# Mutating a nanobody against a staphylococcal beta-lactamase repressor

Target, the beta-lactamase repressor from Staphylococcus: MTEKAPDISNAEWEIINVLWTQSPLSANHIIEQVQQSKAWNEKTIRTLITRLYKKGLLSREKQDGVYQYTPTVEEDYMKYEKTKTLVNQLYGGDVKSLVLNFVEQKELNEQDLQELHDLLEDLDK

Starting nanobody, numbered sequentially along the chain: QVQLVESGGGLVQAGGSLRLSCAASGFTGKIYVTYWYRQAPGKEREWVAAIHWNEGDTEYADSVKGRFTISRDNAKNTVYLQMNSLKPEDTAVYYCYVISGRHYWGQGTQVTVSA

Predicted structure:
Amino acid sequence: MTEKAPDISNAEWEIINVLWTQSPLSANHIIEQVQQSKAWNEKTIRTLITRLYKKGLLSREKQDGVYQYTPTVEEDYMKYEKTKTLVNQLYGGDVKSLVLNFVEQKELNEQDLQELHDLLEDLDK
Amino acid sequence: QVQLVESGGGLVQAGGSLRLSCAASGFTGKIYVTYWYRQAPGKEREWVAAIHWNEGDTEYADSVKGRFTISRDNAKNTVYLQMNSLKPEDTAVYYCYVISGRHYWGQGTQVTVSA
């Protein structure tokens, strides 16, 4: 499998997304935010918080007797790592094949294609 | 420039001890957690121990619990792995792994335990 860094499950990703938006937060506040969009019970969310902490993806510090959680990794970095893992697993590390697949499946409209074209021209500058 | 440098590896007889060091330099952000991993020839890299810098919490793989101790020296920005009662199956390259906004790996230090 991958080397050393623990993988983030889809459920765990939902938790850390909340914290990238607003941190530090207590577990209760994380639960409140997650439950606005997910039908998960408190125990499930607390388990996910604990798993992320044990994986080193959250840090915590007591304030007034209550742990406050903060992400240990940058959002953009983690999005890149997750995408790279997906590209390696499904496309043999070939990023062009990922993009081509979306084009072939007609997932990109004309505006999407123009925006991608413009971005590629900017990178070539 | 971020650097992680492991040291302290070597050859030791079974039952002996070694102390590994992981010196961190060039980090601009907070270091949140440091791990030791190891990789024996022909095997996958496996987790050994962890220390969380804020709380000082430590965790160990079952295979090393009671024999290995992870610790840190804040003044030297260095993490140690004290390895006691070493066994031939502890033979591996030992890597430190740091989380500080991103994931960082050292280049490793060889530990060889002879029967």

Every structure and every effect of a sequence change described here is inferred from computer prediction, not measured.

## The loops facing target Tyr53 and Thr72

Each mutant is compared with the template, the best design so far, which is initially the starting nanobody. The first combines H52F and I99D. In the binder, His52 of CDR2 rests against target Tyr53, and Ile99 of CDR3 against target Gly56 and Thr72. The predicted call is greatly reduced binding, and no reliable complex emerges. Burying a carboxylate where a hydrocarbon sat is a plausible cost, although H52F may share the blame.

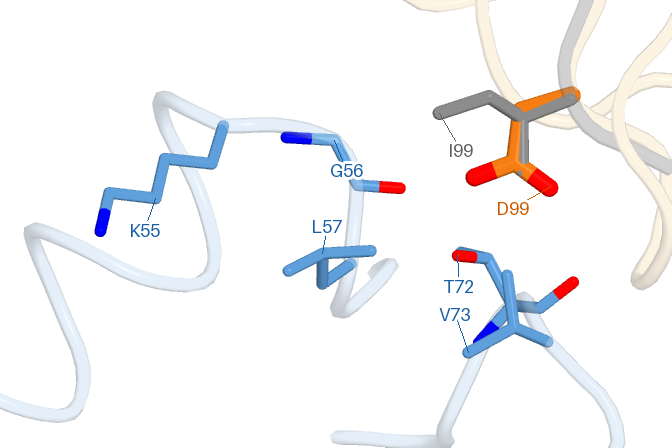
I99D laid onto the template's pose near target Gly56 and Thr72, with the old side chain gray, the new one orange and target residues blue. Throughout, dashed lines are the polar contacts of just the one model drawn; the description keeps to bonds found in a majority of the models.

The next mutant pairs E55D with R102L. Binder Glu55 lies along target Arg60 and Tyr67, while binder Arg102 forms a salt bridge with target Glu74 and leans on Tyr77. Following these mutations, the binder is predicted to bind more weakly. Its placement is uncertain, but the shorter reach of aspartate and the loss of a positive charge could both contribute.

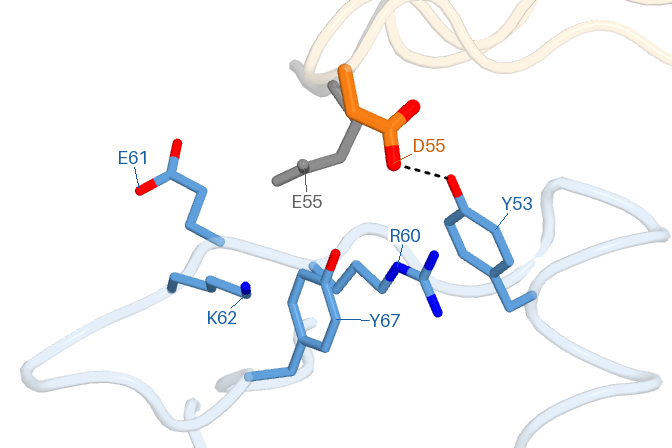
E55D beside target Tyr53, Arg60 and Tyr67.

G101Y and R102Y put two aromatic rings into CDR3. Binder Gly101 makes backbone-to-backbone hydrogen bonds with target Thr72 and Glu74, next to the Arg102 salt bridge. When this pair is modeled, the complex is severely destabilized, with no dependable binding geometry. Backbone pairing requires a close approach, which bulky rings may obstruct.

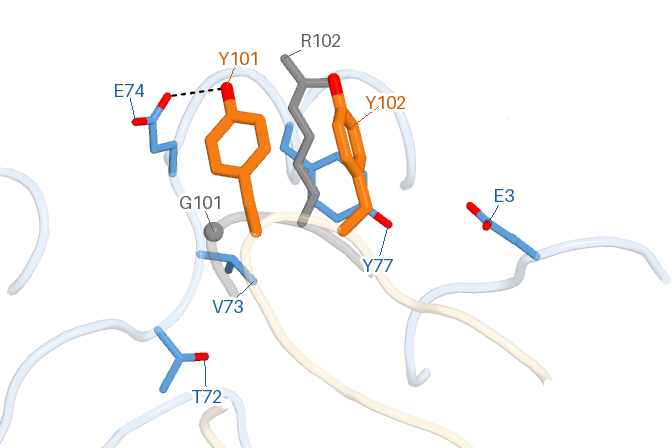
G101Y and R102Y near target Thr72, Glu74 and Tyr77.

Y32F and I99L are more conservative. Tyr32, in the binder's CDR1, covers target Ser59 and Thr72, and Ile99 meets Gly56 and Thr72. There is reason to expect that the pair makes binding weaker. Phe32 keeps both contacts, but Leu99 exchanges Thr72 for target Leu57, and the Arg102 salt bridge disappears. Binder Tyr35 and Tyr97 gain packing on target Gly56 and Pro6, respectively, apparently without compensating. Leucine's different branching may matter, though the missing hydroxyl at position 32 cannot be excluded.

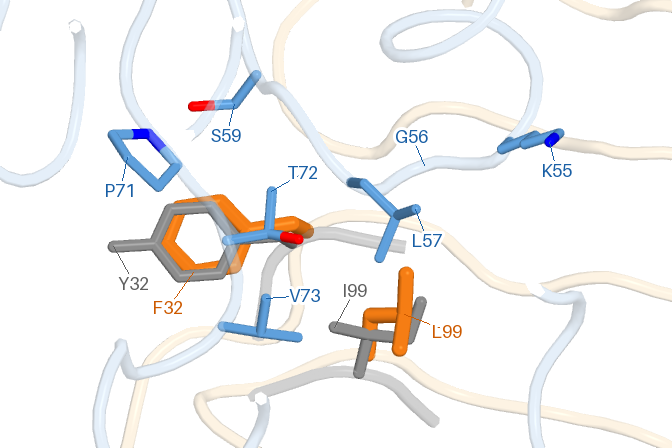
I99L and Y32F among target Gly56, Leu57, Ser59 and Thr72.

Y32V removes the ring over target Ser59 and Thr72, and the accompanying S100N enlarges a binder serine that only grazes Thr72. In a word, the prediction is worse, and by a wide margin. The binder finds no convincing position on the target. Valine may be too short to replace the ring, but the effect of asparagine cannot be separated out.

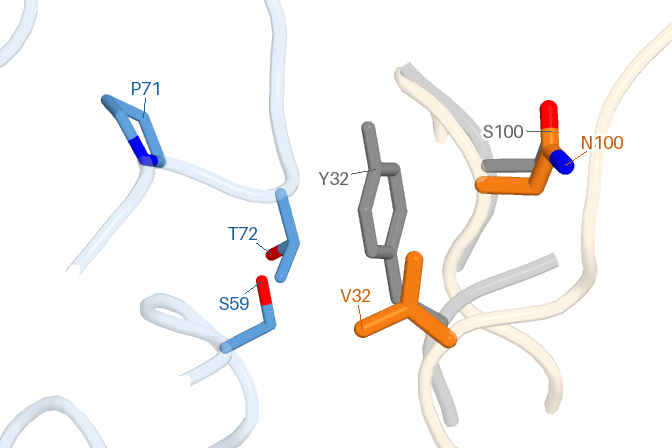
Y32V and S100N near target Ser59, Pro71 and Thr72.

## CDR3 from base to tip

Y97F removes a hydroxyl from the base of CDR3, where Tyr97 only brushes target Ala5 and Pro6. The predicted call is enhanced binding, and this mutant becomes the template. Phe97 settles against both residues, suggesting that this nonpolar patch prefers a plain ring. Elsewhere, binder His52 gains a hydrogen bond to the backbone of target Tyr53, and binder His103 reaches target Met78. Target Lys54 loses its hydrogen bond with binder Tyr35 and its salt bridge with binder Glu59, so neither appears essential.

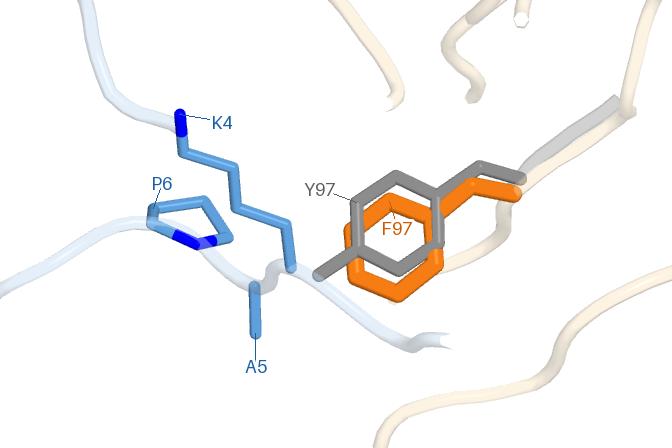
Y97F beside target Lys4, Ala5 and Pro6.

G101V, on its own, adds a branched side chain to the glycine that pairs with the backbone of target Thr72 and Glu74. Following this mutation, the binder is predicted to bind far more weakly, and no trustworthy complex forms. Valine probably crowds the target or cannot adopt the backbone conformation available to glycine.

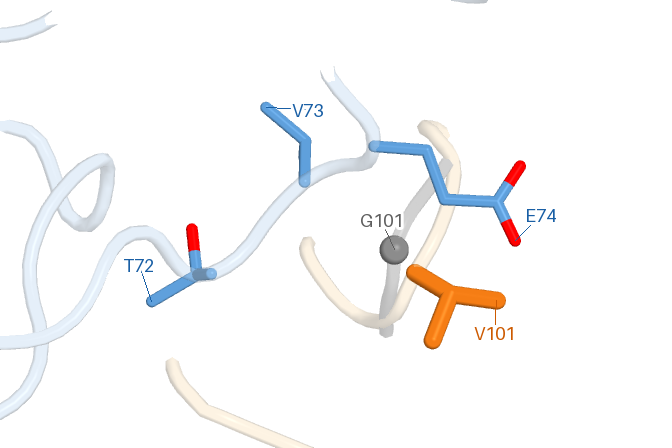
G101V next to target Thr72, Val73 and Glu74.

## CDR2 beside target Arg60

E55D now appears alone, shortening the side chain that lies along target Arg60 and Tyr67. When it is modeled, the complex is destabilized. Asp55 hydrogen-bonds to target Tyr53 but gives up both packing contacts. Binder Glu59 recovers its salt bridge, while His52 loses its backbone hydrogen bond to the target. Since the charge is unchanged, glutamate's extra methylene seems to matter for fitting this surface.

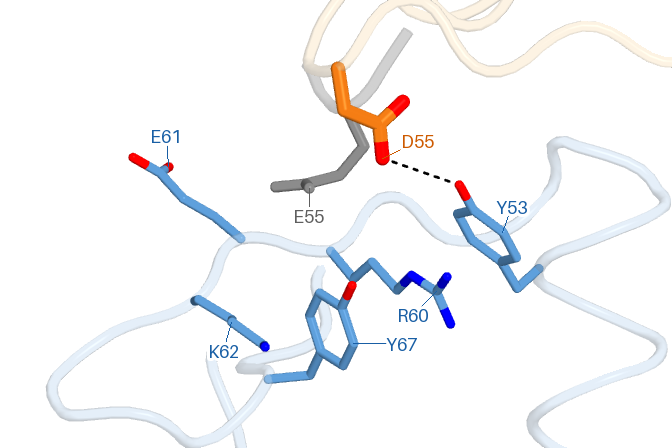
E55D among target Tyr53, Arg60 and Tyr67.

N54Q and E55Y enlarge that same glutamate and its neighbor, binder Asn54, which skims target Ser59, Arg60 and Glu61. There is reason to expect weaker binding. Gln54 remains peripheral, and Tyr55 keeps Arg60 but loses Tyr67. Binder Tyr35 regains its bond to target Lys54 as His52 loses its bond to Tyr53. Both replacements for Glu55 thus forfeit Tyr67, a possible common cause, although N54Q confounds this comparison.

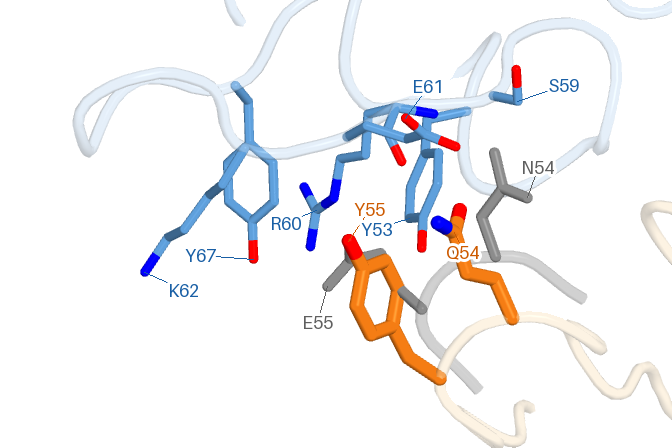
E55Y and N54Q near target Arg60, Glu61 and Tyr67.

## The surface around target Gly56 and Thr72

Y32Q substitutes a flexible amide for the ring spanning target Ser59 and Thr72. The one-word forecast is worse. Gln32 holds only Thr72, which suggests that a broad, rigid side chain is needed to cover both.

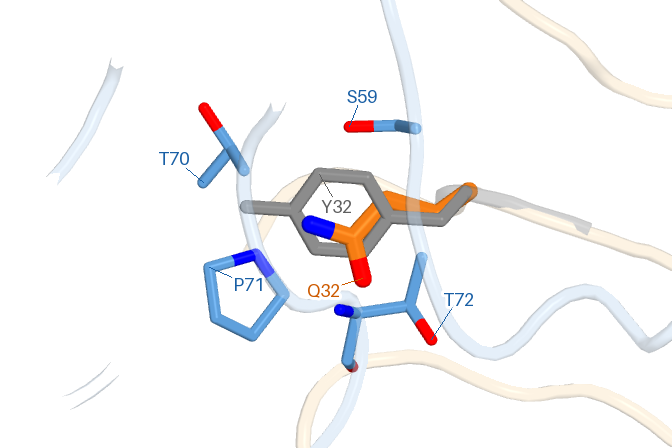
Y32Q near target Ser59 and Thr72.

I99P and R102K alter the binder isoleucine touching target Gly56 and Thr72 and the arginine touching Glu74 and Tyr77. The predicted call is reduced binding. Pro99 retains only Gly56, and Lys102 only Tyr77. Binder Tyr35 draws closer to target residues 54 to 56, but His52 loses its hydrogen bond and Phe97 leaves target Ala5. Proline may both cover less surface and constrain the loop, though this mutant cannot apportion the loss.

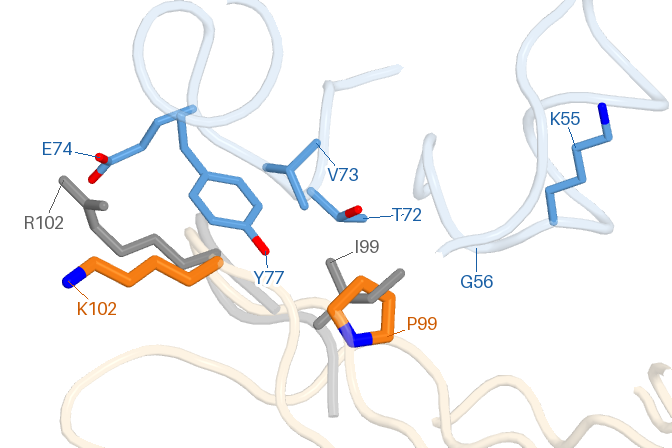
I99P and R102K near target Gly56, Thr72, Glu74 and Tyr77.

H52V and E59H change two CDR2 residues. His52 contacts target Tyr53 and bonds to its backbone, while Glu59 rests against target Lys54. Following these mutations, the binder is predicted to bind more weakly. Val52 still touches Tyr53 but has no side-chain hydrogen bond to offer, and His59 makes no lasting contact. Binder Glu55 gains a hydrogen bond to Tyr53 and a salt bridge with target Arg60, which apparently do not make up for the losses.

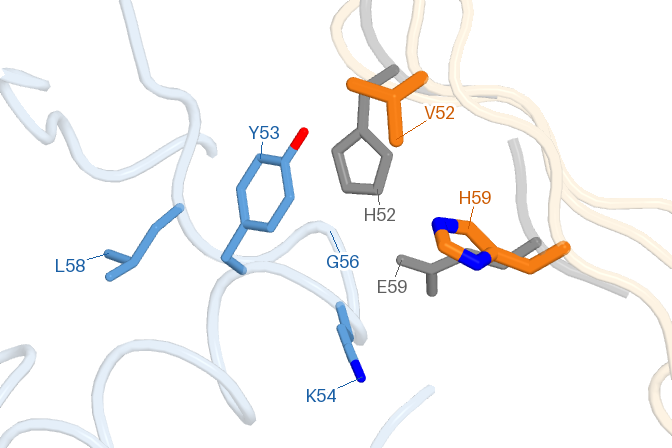
H52V and E59H beside target Tyr53 and Lys54.

Y35T and G101S both affect contacts with the target's backbone: binder Tyr35 hydrogen-bonds to Lys55 and Gly56, and Gly101 to Thr72 and Glu74. When the pair is modeled, the complex is destabilized. Thr35 no longer engages the target steadily, Ser101 bonds only to Glu74, and binder Ile99 slips off Thr72. Threonine is probably too short, and even serine may displace the loop, but neither is tested alone.

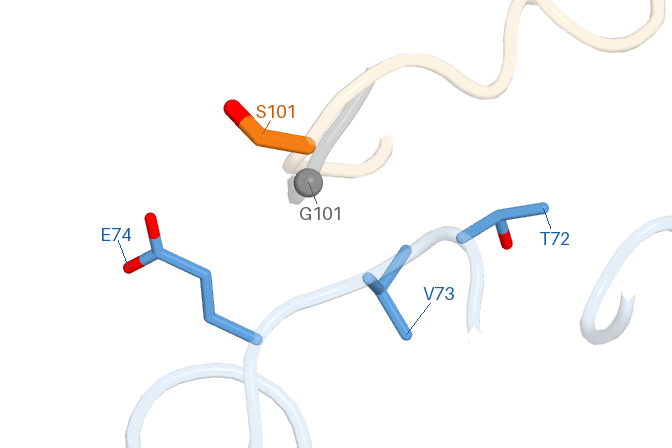
G101S next to target Thr72, Val73 and Glu74.

S100Y places a large ring at a binder position in marginal contact with target Thr72. There is reason to expect that it makes binding weaker. Tyr100 gains no further contact, and the distant His52 hydrogen bond is lost. The local contacts do not explain the decline.

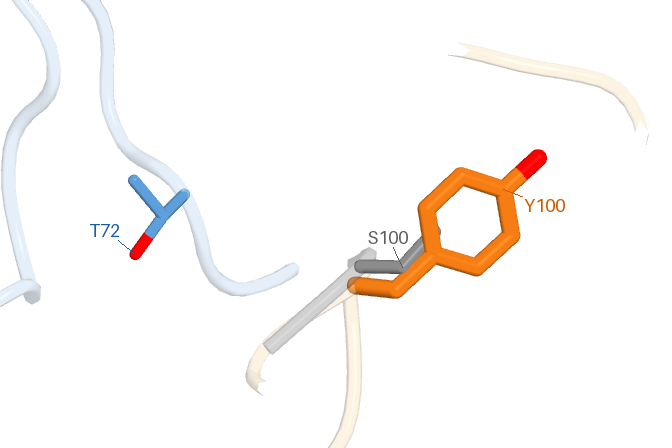
S100Y beside target Thr72.

## From target Tyr77 across to Tyr53

Y35F is combined with H103T. Tyr35 bonds to the backbone of target Lys55 and Gly56. Binder His103 touches target Ala5, Tyr77 and Met78, and hydrogen-bonds to Tyr77 through both backbone and side chain. Summed up in a word, the prediction is better, and this mutant becomes the template, carrying Y97F with it.

Phe35 now lies against Lys55 and Gly56, so the ring may matter more than its hydroxyl, consistent with the loss of contact by threonine. Thr103 preserves both bonds to Tyr77 and trades Ala5 and Met78 for target Pro6. The gain comes even though His52 loses its hydrogen bond and Phe97 leaves Ala5. Neither mutation can be credited separately.

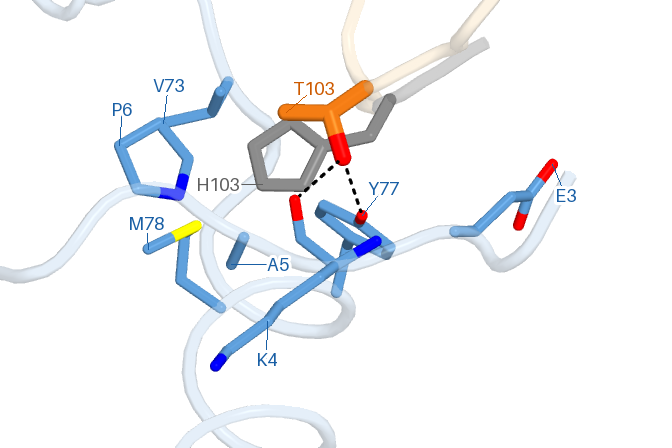
H103T among target Ala5, Pro6, Tyr77 and Met78.

S100G removes the small side chain that grazes target Thr72. The predicted call is essentially no effect on binding, and the template keeps its serine. Gly100 makes the same slight contact, implying that the serine side chain contributes little.

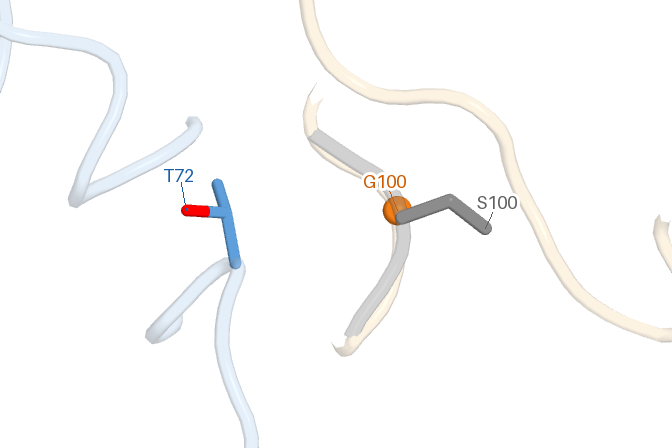
S100G beside target Thr72.

Y32I tests a branched hydrocarbon in place of the ring over target Ser59 and Thr72. Following this mutation, the binder is predicted to bind more weakly. Like glutamine, isoleucine reaches only Thr72, and binder Glu55 also loses target Tyr67. Hydrophobicity alone seems unable to replace the ring's shape.

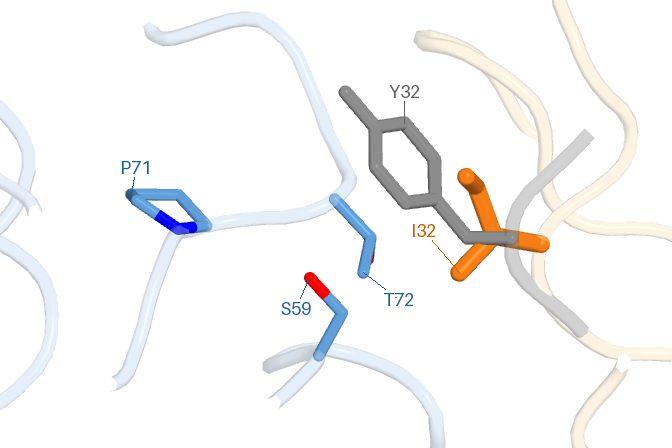
Y32I near target Ser59, Pro71 and Thr72.

R102K now appears alone. In this template, Arg102 leans on target Tyr77 but no longer forms the salt bridge with Glu74. When the mutation is modeled, the complex is about as stable as before, and the template stands. Lys102 keeps the Tyr77 contact, although binder Tyr95 loses target Met1. Either long, basic side chain seems adequate. This casts suspicion on proline in the earlier I99P and R102K mutant, but that template still had a salt bridge to lose.

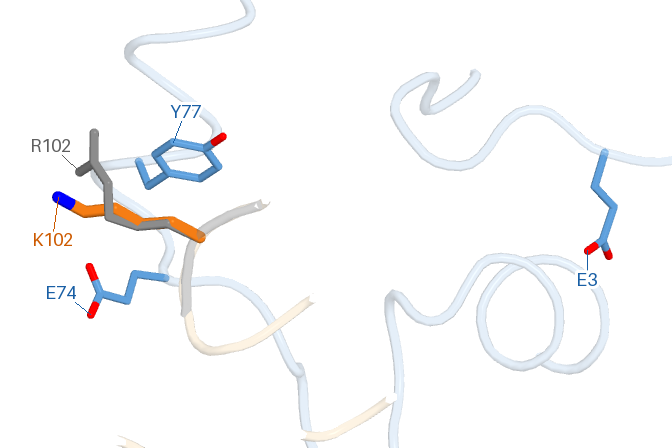
R102K near target Glu74 and Tyr77.

D57E lengthens a CDR2 aspartate that hydrogen-bonds to target Tyr53 and forms a salt bridge with Arg60. There is reason to expect binding that is neither stronger nor weaker, so the mutation is not adopted. Glu57 keeps both interactions and adds a hydrogen bond to target Tyr67. The cost of ordering a more flexible side chain may offset the extra bond.

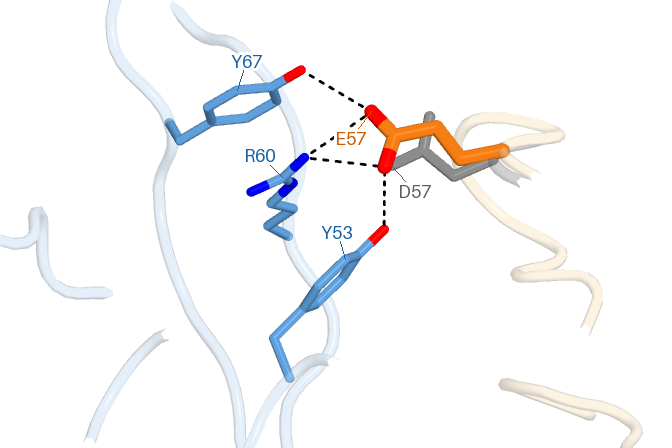
D57E among target Tyr53, Arg60 and Tyr67.

## What the target wants from a binder

The best design carries Y35F, Y97F and H103T. It is predicted to bind far better than the starting nanobody, with moderate confidence in the modeled interface.

Final sequence: QVQLVESGGGLVQAGGSLRLSCAASGFTGKIYVTFWYRQAPGKEREWVAAIHWNEGDTEYADSVKGRFTISRDNAKNTVYLQMNSLKPEDTAVYYCFVISGRTYWGQGTQVTVSA

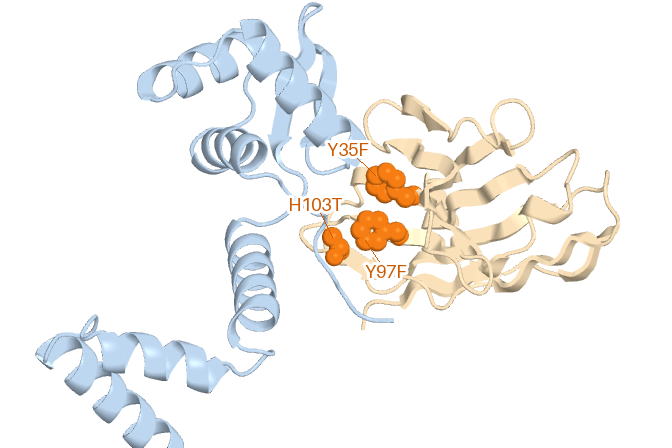
The final complex, with the target pale blue, the binder pale orange and the side chains that differ from the start shown as orange spheres.

In CDR3, the predictions favor glycine at 101, whose backbone pairs with target Thr72 and Glu74, and phenylalanine at 97 against target Pro6. Ile99, spanning target Gly56 and Thr72, is best retained, although its replacements appear only in pairs. Position 100 can be serine or glycine, and position 102 arginine or lysine beside target Tyr77.

In CDR1, they favor tyrosine at 32, covering target Ser59 and Thr72. They also favor Phe35 against target Lys55 and Gly56, in combination with CDR3's Thr103, which hydrogen-bonds to target Tyr77. In CDR2, they support glutamate at 55 along target Arg60 and Tyr67, and either acidic residue at 57 to pair with Arg60. Keeping His52 and Glu59 against target Tyr53 and Lys54 is the cautious choice.

The predictions argue against adding a side chain at 101, placing a bulky ring at 100, removing the ring at 32 or shortening Glu55. Overall, they favor close-fitting rings and intact CDR3 backbone pairing over simply adding hydrogen bonds and salt bridges.